# Minibinder substitutions against a Lentisphaerota zinc-finger protein

The binder covered a surface of strands, neighbouring loops and one helical face on a transcription factor zinc-finger domain-containing protein from an unclassified Lentisphaerota bacterium. The sequence used may be a single domain of that protein. All structures and outcomes here came from computational prediction of the interface, and none was measured.

Target sequence: MQCPLCKKHTMALVEVAQDLTGSVCSACSGVWLDRARYDAWRVRLRGDLPETATPAQLDVSDNHKAKLCPQCGHMLLPYRVGHGLSFSIDYCGACGGVWCDRGEWDAIKAKNLHDNLHDIVSQNWQAAVRQSDVQASIEQSYARHLGPNYAKARELKSWLHGQSQKALILAYLADPKPAAP

Starting binder, a helical miniprotein of 71 residues: MDKERLKEALRRAPESERDDWLYYLQISYLDRALDDPEAFRLFRAARDAAKAGRWDEFIRHFIRLIERVEQ

Modelled complex:
């Protein structure tokens, strides 16, 4: 099974939690969790509480590159975890496996979310996370790239969305300036 | 990445995942695209195609975008 991020390394089976085996890349330390193994592990859990929180300084690498499922070749989709974690896990909708970039699995365990991976990808969980997240992420990207111009651009956008002639105004702004009037 | 494997993976994606792919494009690629005019053009073309339900067009633009920003 090749690493979906590095592509050049075969992943090794490693114990990633008590009685849970995952596939781990030695190059990037990412973790692949097979659905069948994970489900069997969840059934075996007997109410064990997670370890005390690991330090908040976990080195987490949330890689945004496109990834293919190492098991079935379906494209992996990122799902935001929320609950104080700013990264996403990658999920295969075809086989149900989960990819965690370096440090993400440990961060999920520290938050006691590790027995809830498939709840994280559920429509209800993602609806709660996504409602504000997409808009905030879009605004942050524009703010970073527009810098000082962002405040004016945001004001113009707010004004424009109140206009019944929005489409005509946008068309006029996009038109090349004609030769001198 | 292998373009043909990506294209096939996207073509196999169920229709029910199309909103998830639009979400992914917006969350993962907008920031990387905004400083590169060609990447931003590809991003907008992919976004517009996905919103219009034109899935083959979305795939074409999204693959080119991935190649441009991920190398």
């Amino acid at each position: 099974m090749q690493c979906p991020l590095c592509k050049k390394h075969t992943m090794a089976l490693v114990e990633v939690a008590q009685d849970l085996t995952g596939s781990v890349c030695s190059a990037c330390s990412g973790v692949w969790l097979d659905r069948a193994r994970y489900d069997a592990w969840r059934v075996r859990l007997r109410g064990d509480l997670p370890e005390t929180a690991t330090p908040a300084q976990l080195d987490v690498s949330d890689n945004h590159k496109a990834k293919l499922c190492p098991q079935c070749g379906h494209m992996l989709l990122p799902y935001r975890v929320g609950h104080g974690l700013s990264f996403s896990i990658d999920y295969c909708g075809a086989c149900g496996g989960v990819w965690c970039d370096r440090g993400e699995w440990d961060a999920i365990k520290a938050k006691n979310l590790h027995d809830n991976l498939h709840d994280i990808v559920s429509q209800n969980w993602q609806a709660a996370v996504r409602q504000s997240d997409v808009q905030a992420s879009i605004e942050q990207s524009y703010a970073r790239h527009l810098g000082p111009n962002y405040a004016k651009a945001r004001e113009l956008k707010s004004w424009l969305h109140g206009q019944s002639q929005k489409a005509l105004i946008l068309a006029y702004l996009a038109d090349p300036k004609p030769a001198a009037p | 990445m292998d373009k043909e494997r990506l294209k096939e993976a996207l073509r196999r994606a169920p229709e029910s995942e199309r909103d998830d792919w639009l979400y992914y494009l917006q969350i993962s690629y907008l920031d990387r695209a905004l400083d590169d005019p060609e990447a931003f053009r590809l991003f907008r073309a992919a976004r517009d195609a996905a919103k219009a339900g034109r899935w083959d067009e979305f795939i074409r633009h999204f693959i080119r975008l991935i190649e441009r920003v991920e190398q």

In each round, a script made substitutions in the working design, the best binder so far, and the result was compared with that design. The starting binder could not be placed on the target with confidence.

1. Asparagine went in place of Ile27, on the binder's second helix, where no contacts could yet be assigned. The substitution was predicted to be neutral and was not kept. Exchanging a hydrophobic side chain for an uncharged polar one left the binder's position just as uncertain.

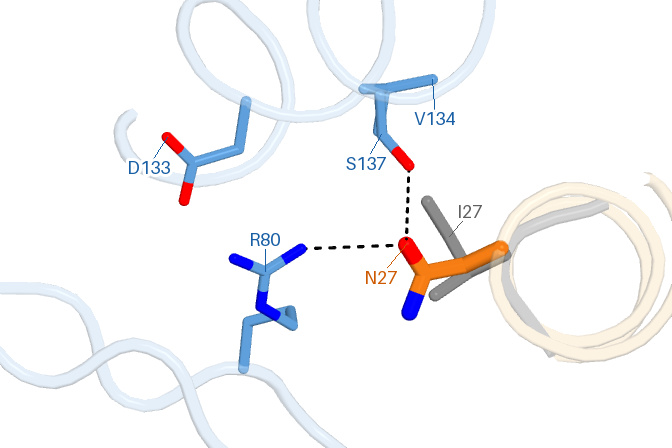
Asparagine (new, orange) in place of Ile27 (old, gray), with target residues Arg80, Asp133, Val134 and Ser137 in blue. In every panel, a dashed line is a polar contact in that particular model; only those that persist from model to model count as bonds in the text.

2. Leucine in place of Ile27 was paired with valine in place of the binder's loop residue Glu70. Neither original had known partners. The predicted effect was neutral, and the starting design stayed. Leu27 only grazed the target's Asp133, Val134 and Ser137, while Val70 found no lasting contact, so neither appeared to offer an anchor.

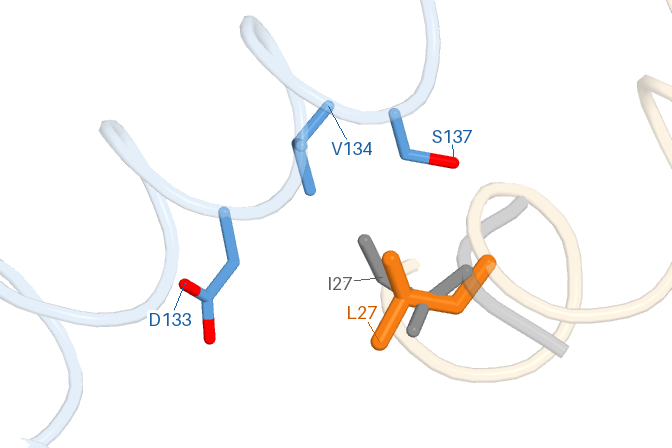
Leucine in place of Ile27, with target Asp133, Val134 and Ser137.

3. Aspartate was put in place of Glu17, a second-helix residue whose contacts were also unknown. Binding was predicted to be essentially unchanged, and the substitution was dropped. Asp17 kept the negative charge on a shorter side chain and did not consistently reach the target.

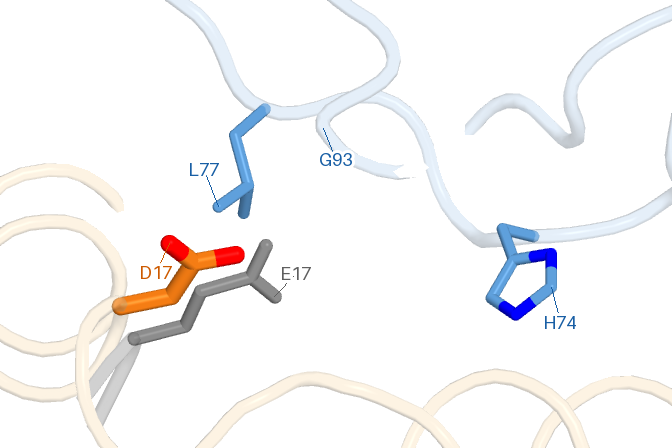
Aspartate in place of Glu17, with target His74, Leu77 and Gly93.

4. This round put lysine in place of Leu30, on the second helix, and leucine in place of Phe40, on the third, both still without assigned partners. The pair was predicted to weaken binding and was discarded. The complex remained uncertain, so contacts could not explain the loss or attribute it to either substitution.

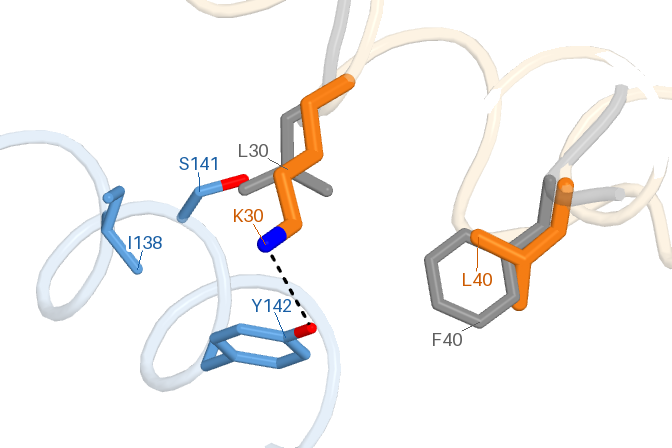
Lysine in place of Leu30 and leucine in place of Phe40, with target Ile138, Ser141 and Tyr142.

5. Alanine went in place of Leu34, late in the second helix and likewise without defined contacts. This was predicted to be deleterious, and leucine stayed. No reliable binding position emerged, although trimming leucine to a methyl group may have removed useful hydrophobic surface.

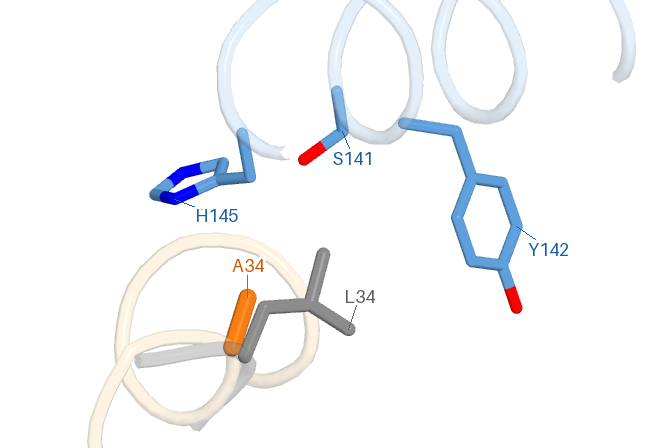
Alanine in place of Leu34, with target Ser141, Tyr142 and His145.

6. Aspartate was tried in place of Ile27, whose partners remained unknown. The substitution was predicted to strengthen binding greatly, and it entered the working design. The binder now had a defined position, with Asp27 lying against the target's Arg80 and Val134, forming a salt bridge to Arg80 and hydrogen bonding to Ser137. Asparagine, similar in size but uncharged, had not helped, nor had the leucine variant. The negative charge facing Arg80 was therefore the likely cause.

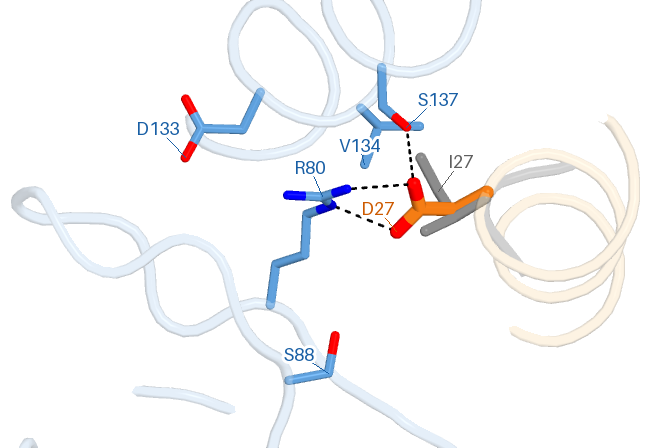
Aspartate in place of Ile27, with target Arg80, Ser88, Asp133, Val134 and Ser137.

7. Glutamate in place of Leu10 came with arginine in place of Tyr24. From the first helix, Leu10 had rested on the target's Met75, and from the second, Tyr24 had rested on its Pro78. The pair was predicted to be strongly deleterious and was rejected. The binder lost its defined position. Both substitutions put charges against nonpolar side chains, where shedding water is costly, and either could have been responsible.

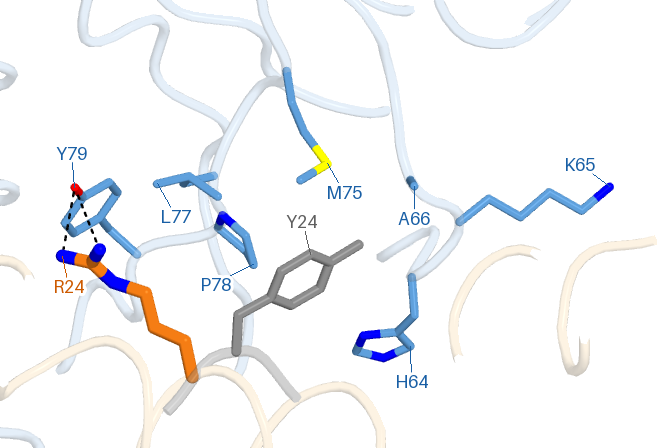
Arginine in place of Tyr24, with target residues including Met75, Leu77 and Pro78.

8. Tyrosine went in place of Ser28, a second-helix residue that only brushed the target's His64 and Pro78. A large weakening of binding was predicted, so serine stayed. The binder could no longer be placed reliably. The ring may have been hard to accommodate in this particular design, but there were no contacts to confirm that.

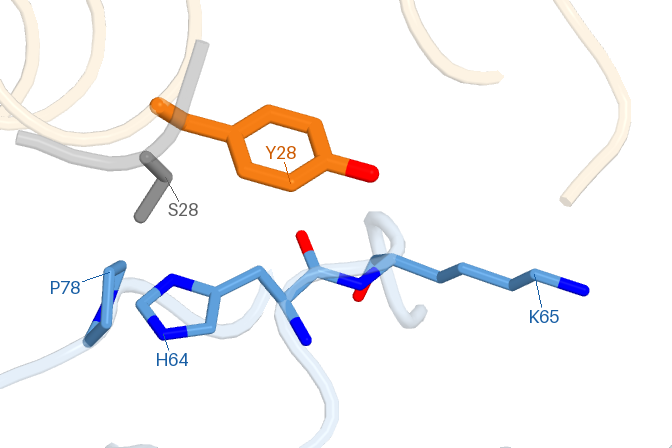
Tyrosine in place of Ser28, with target His64, Lys65 and Pro78.

9. Glutamine was put in place of Asp20. This second-helix aspartate had touched the target's Leu77 and Tyr79, hydrogen bonded to Tyr79 and formed a salt bridge with Arg130. The substitution was predicted to be deleterious and was not kept. Gln20 retained the packing and hydrogen bonded to Arg130 and the Pro78 backbone, while binder Tyr24 gained a bond to the target's His64 backbone. These apparently did not make up for the lost salt bridge and Tyr79 bond.

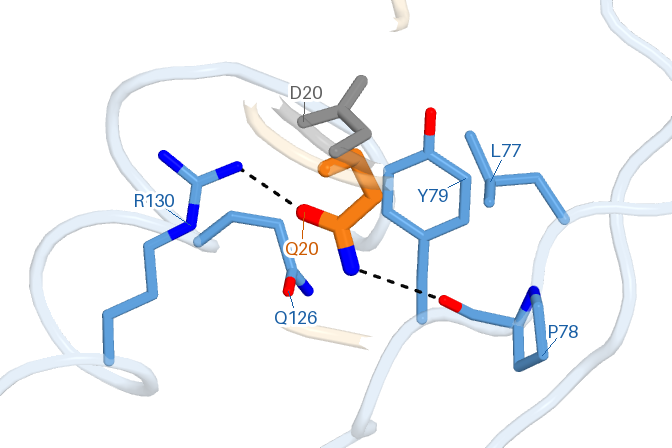
Glutamine in place of Asp20, with target residues including Pro78, Tyr79 and Arg130.

10. Asparagine in place of Ser28 was combined with phenylalanine in place of Leu34. Ser28 had lightly touched the target's His64 and Pro78, and Leu34 had sat against Ser141, Tyr142 and His145 on the target helix. Binding was predicted to be much weaker, and both were discarded. The complex became uncertain again. Both side chains were larger than the originals, so crowding was plausible at either site.

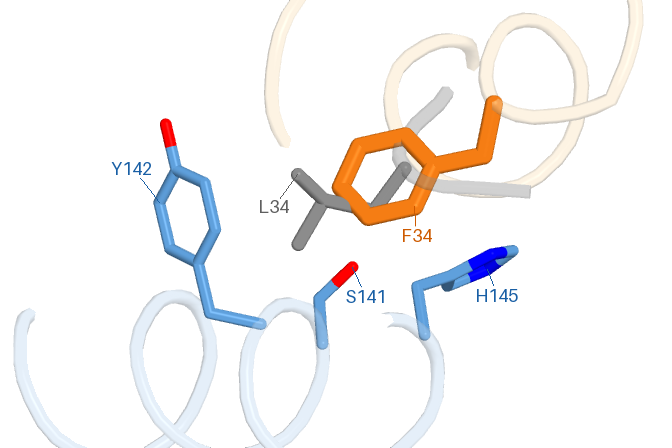
Phenylalanine in place of Leu34, with target Ser141, Tyr142 and His145.

11. Glutamate went in place of Asp20, the partner of target Leu77, Tyr79 and Arg130, and phenylalanine in place of Tyr24, which lay on target Pro78. The prediction was for weaker binding, and the working design stood. Glu20 kept the Arg130 salt bridge but lost the Tyr79 hydrogen bond. Phe24 touched both Leu77 and Pro78, while binder Asp27 lost its hold on target Val134 and Ser137. Both longer replacements for Asp20 had now lost the Tyr79 bond, suggesting that length mattered, although Phe24 may have contributed here.

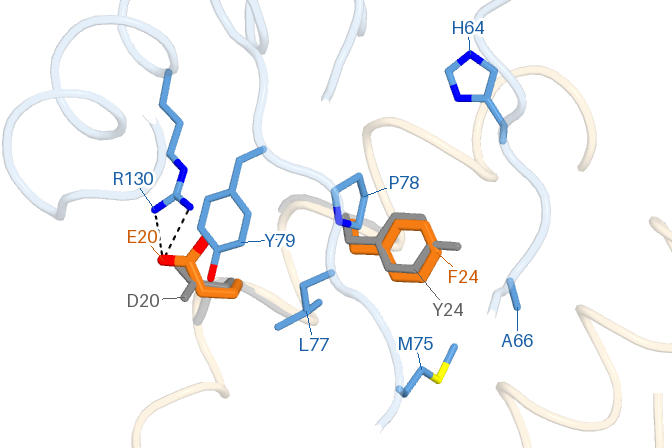
Phenylalanine in place of Tyr24 and glutamate in place of Asp20, with target residues including Leu77, Pro78, Tyr79 and Arg130.

12. Isoleucine was tried in place of Leu30, which had nestled against the target's Ile138, Ser141 and Tyr142. This was predicted to be strongly deleterious, and leucine was retained. Of those partners, Ile30 reached only Ser141. Binder Asp27 lost its hydrogen bond to target Ser137, and binder Asp31 shifted from Ser141 to His145. Isoleucine branches closer to the backbone than leucine, so shape probably mattered beyond hydrophobicity alone.

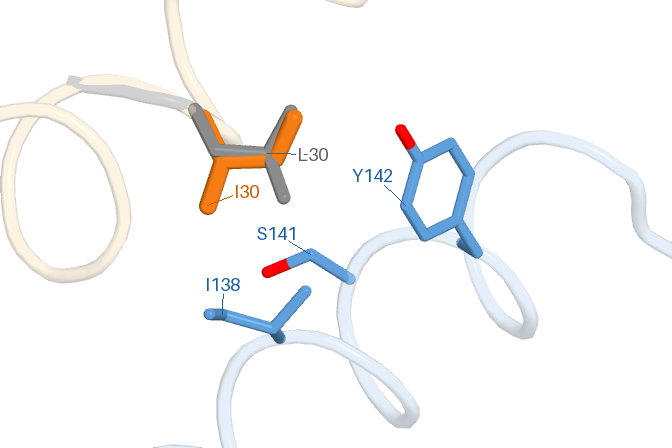
Isoleucine in place of Leu30, with target Ile138, Ser141 and Tyr142.

13. Isoleucine in place of Met1 accompanied phenylalanine in place of Leu10. At the binder's N-terminus, Met1 had touched the target's Lys7, Ala66, Lys67 and Leu68, while Leu10 had touched its Met75. Together they were predicted to be beneficial, and both joined the working design. Ile1 kept the methionine's partners except Lys7, and Phe10 had no persistent contact. Binder Asp20 lost touch with target Leu77, and Asp27 lost its bond to target Ser137. The contacts did not explain the gain, and neither substitution could be credited alone.

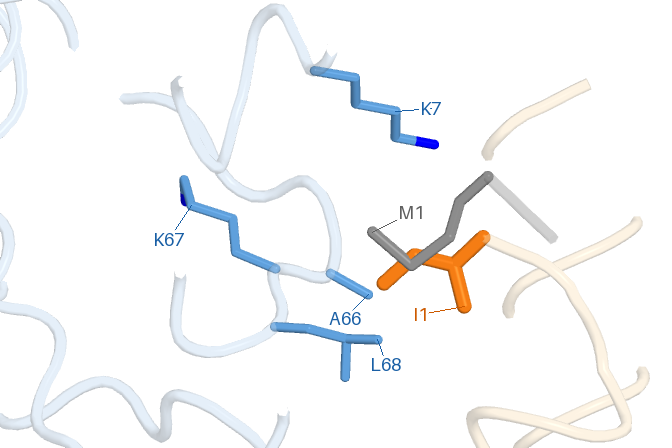
Isoleucine in place of Met1, with target Lys7, Ala66, Lys67 and Leu68.

14. Valine went in place of Leu6, a first-helix neighbour of target Met75, and phenylalanine in place of Leu30, which lay against target Ile138, Ser141 and Tyr142. The combination was predicted to weaken binding sharply and was dropped. Phe30 kept the same partners, and Val6 added Leu68. Other contacts rearranged: binder Phe10, Arg32 and Asp35 gained packing, but Ile1, Trp21 and Asp27 parted from target Lys67, Met75 and Val134, respectively. The larger ring may have displaced the binder, though Val6 could have shared the blame.

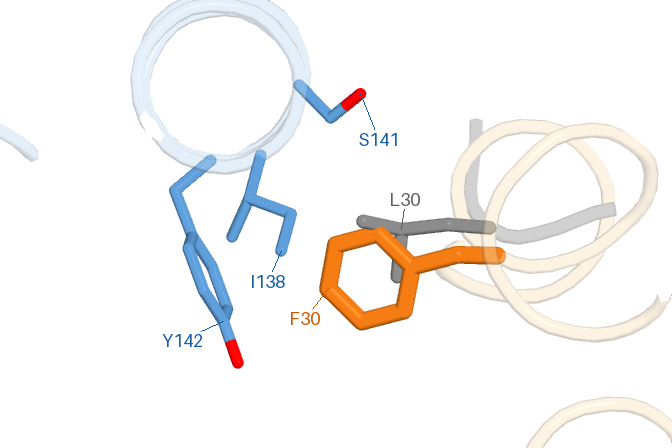
Phenylalanine in place of Leu30, with target Ile138, Ser141 and Tyr142.

15. Phenylalanine in place of Leu30, at the same helical patch, was paired with asparagine in place of Arg32, a second-helix residue hydrogen bonded to the target's His64 backbone. The predicted effect was deleterious, and neither was kept. Phe30 again preserved leucine's partners, but Asn32 was apparently too short to hold the target. Binder Tyr24 gained bonds to the target backbone at His64 and Ala66, while Asp27 lost its packing against target Arg80 and Val134. Either the lost Arg32 bond or the shift at Asp27 could have been costly.

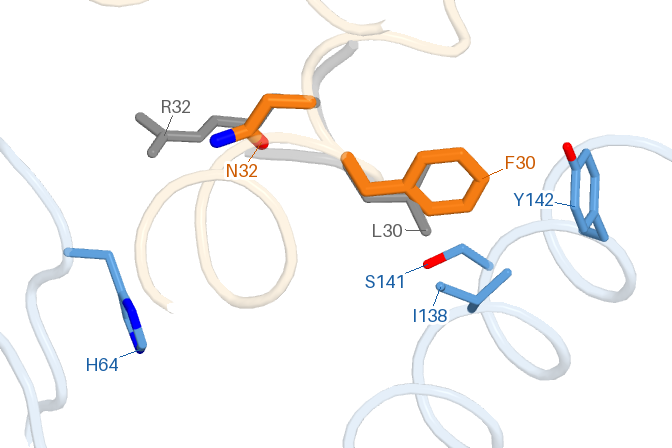
Phenylalanine in place of Leu30 and asparagine in place of Arg32, with target His64, Ile138, Ser141 and Tyr142.

16. Isoleucine went in place of Leu34, which touched target Ser141, Tyr142 and His145, and valine in place of Phe40, which skimmed Tyr142. Binding was predicted to weaken, so the working design was unchanged. Ile34 kept leucine's partners, while Val40 made no regular contact. Binder Tyr23 and Tyr24 gained hydrogen bonds, but Leu30 left target Tyr142 and Asp27 no longer lay against target Arg80 or Val134. The two β-branched residues may have altered how the binder's helices sat.

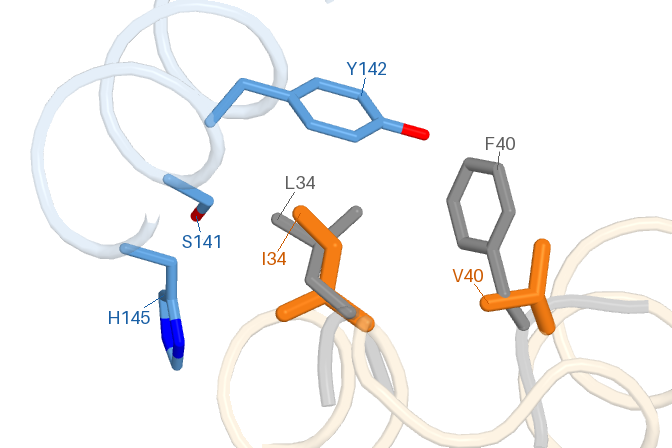
Isoleucine in place of Leu34 and valine in place of Phe40, with target Ser141, Tyr142 and His145.

17. Methionine returned in place of Ile1, which touched target Ala66, Lys67 and Leu68, alongside phenylalanine in place of Leu30, the partner of target Ile138, Ser141 and Tyr142. This was predicted to be strongly deleterious and was rejected. Met1 regained target Lys7, and Phe30 held the same patch. Despite some new contacts elsewhere, binder Arg5 lost target Leu68, and Leu6 and Tyr24 lost target Met75. Every variant carrying Phe30 had fared worse, implicating its bulk, although it was never tested alone.

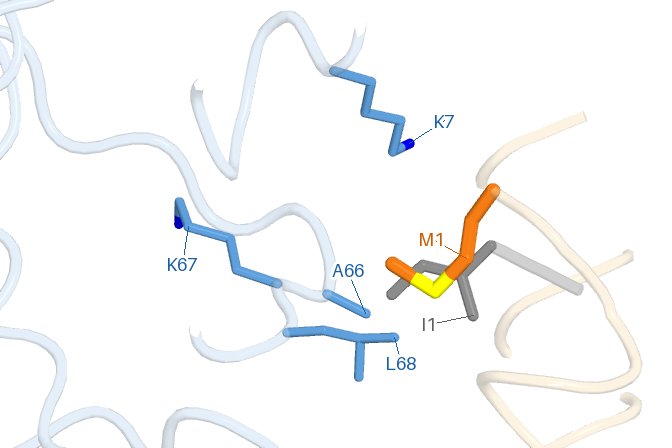
Methionine in place of Ile1, with target Lys7, Ala66, Lys67 and Leu68.

18. Tyrosine was put in place of both Trp21 and Ser28 on the second helix. Trp21 had lain on the target's Met75 and Leu77, and Ser28 had just reached its His64 and Pro78. The pair was predicted to strengthen binding and was carried forward. Tyr21 kept tryptophan's partners, and Tyr28 settled against His64, Pro78 and Ser88. Binder Ile1, Phe10 and Arg32 gained packing on target Lys7, Met75 and His64, respectively. Tyr28 alone had been predicted to be strongly deleterious in round 8, so its effect seemed to depend on context. The smaller ring at position 21, or the substitutions from round 13, may have let it fit.

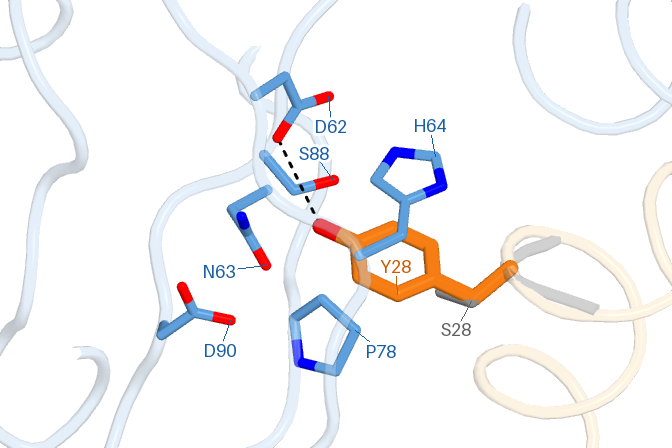
Tyrosine in place of Ser28, with target residues including His64, Pro78 and Ser88.

The design from round 18 was the best overall, with a confidently modelled interface and much stronger predicted binding than the start. It carried Ile1, Phe10, Tyr21, Asp27 and Tyr28.

Final binder: IDKERLKEAFRRAPESERDDYLYYLQDYYLDRALDDPEAFRLFRAARDAAKAGRWDEFIRHFIRLIERVEQ

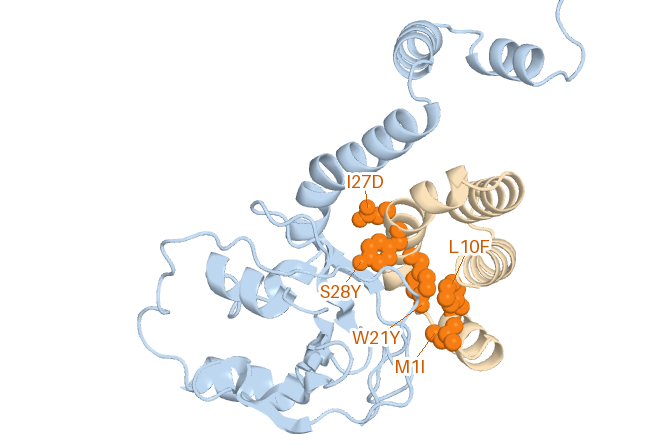
The final complex, with the target in pale blue, the binder in pale orange and side chains that differ from the start as orange spheres.

Against this target, the predictions favored a binder whose second helix presented short acidic side chains to the target's arginines. Asp27 opposite Arg80 gave the clearest gain, and Asp20 paired with Arg130 while hydrogen bonding to Tyr79. Binder Asp31 also formed a salt bridge with target Arg144, but was never varied.

Hydrophobic and aromatic residues supplied much of the rest. Leucines at binder positions 30 and 34 suited the target helix from Ile138 to His145. Tyrosines at 21 and 24 covered the target's Met75 to Pro78 stretch, with Leu6, Ala9 and Phe10 gathered around Met75. Binder Ile1 lay against target Ala66 and Leu68, and Arg32 reached the target's His64 backbone.

The predictions argued against uncharged or longer residues at binder position 20, uncharged ones at 27, and changes to the size or branching of Leu30 and Leu34. Charges facing target Met75 and Pro78 were also disfavored, though that evidence, like much of the evidence on the leucines, came from paired substitutions. Tyrosine at 28 was favored only alongside Tyr21, in a binder already carrying Ile1 and Phe10.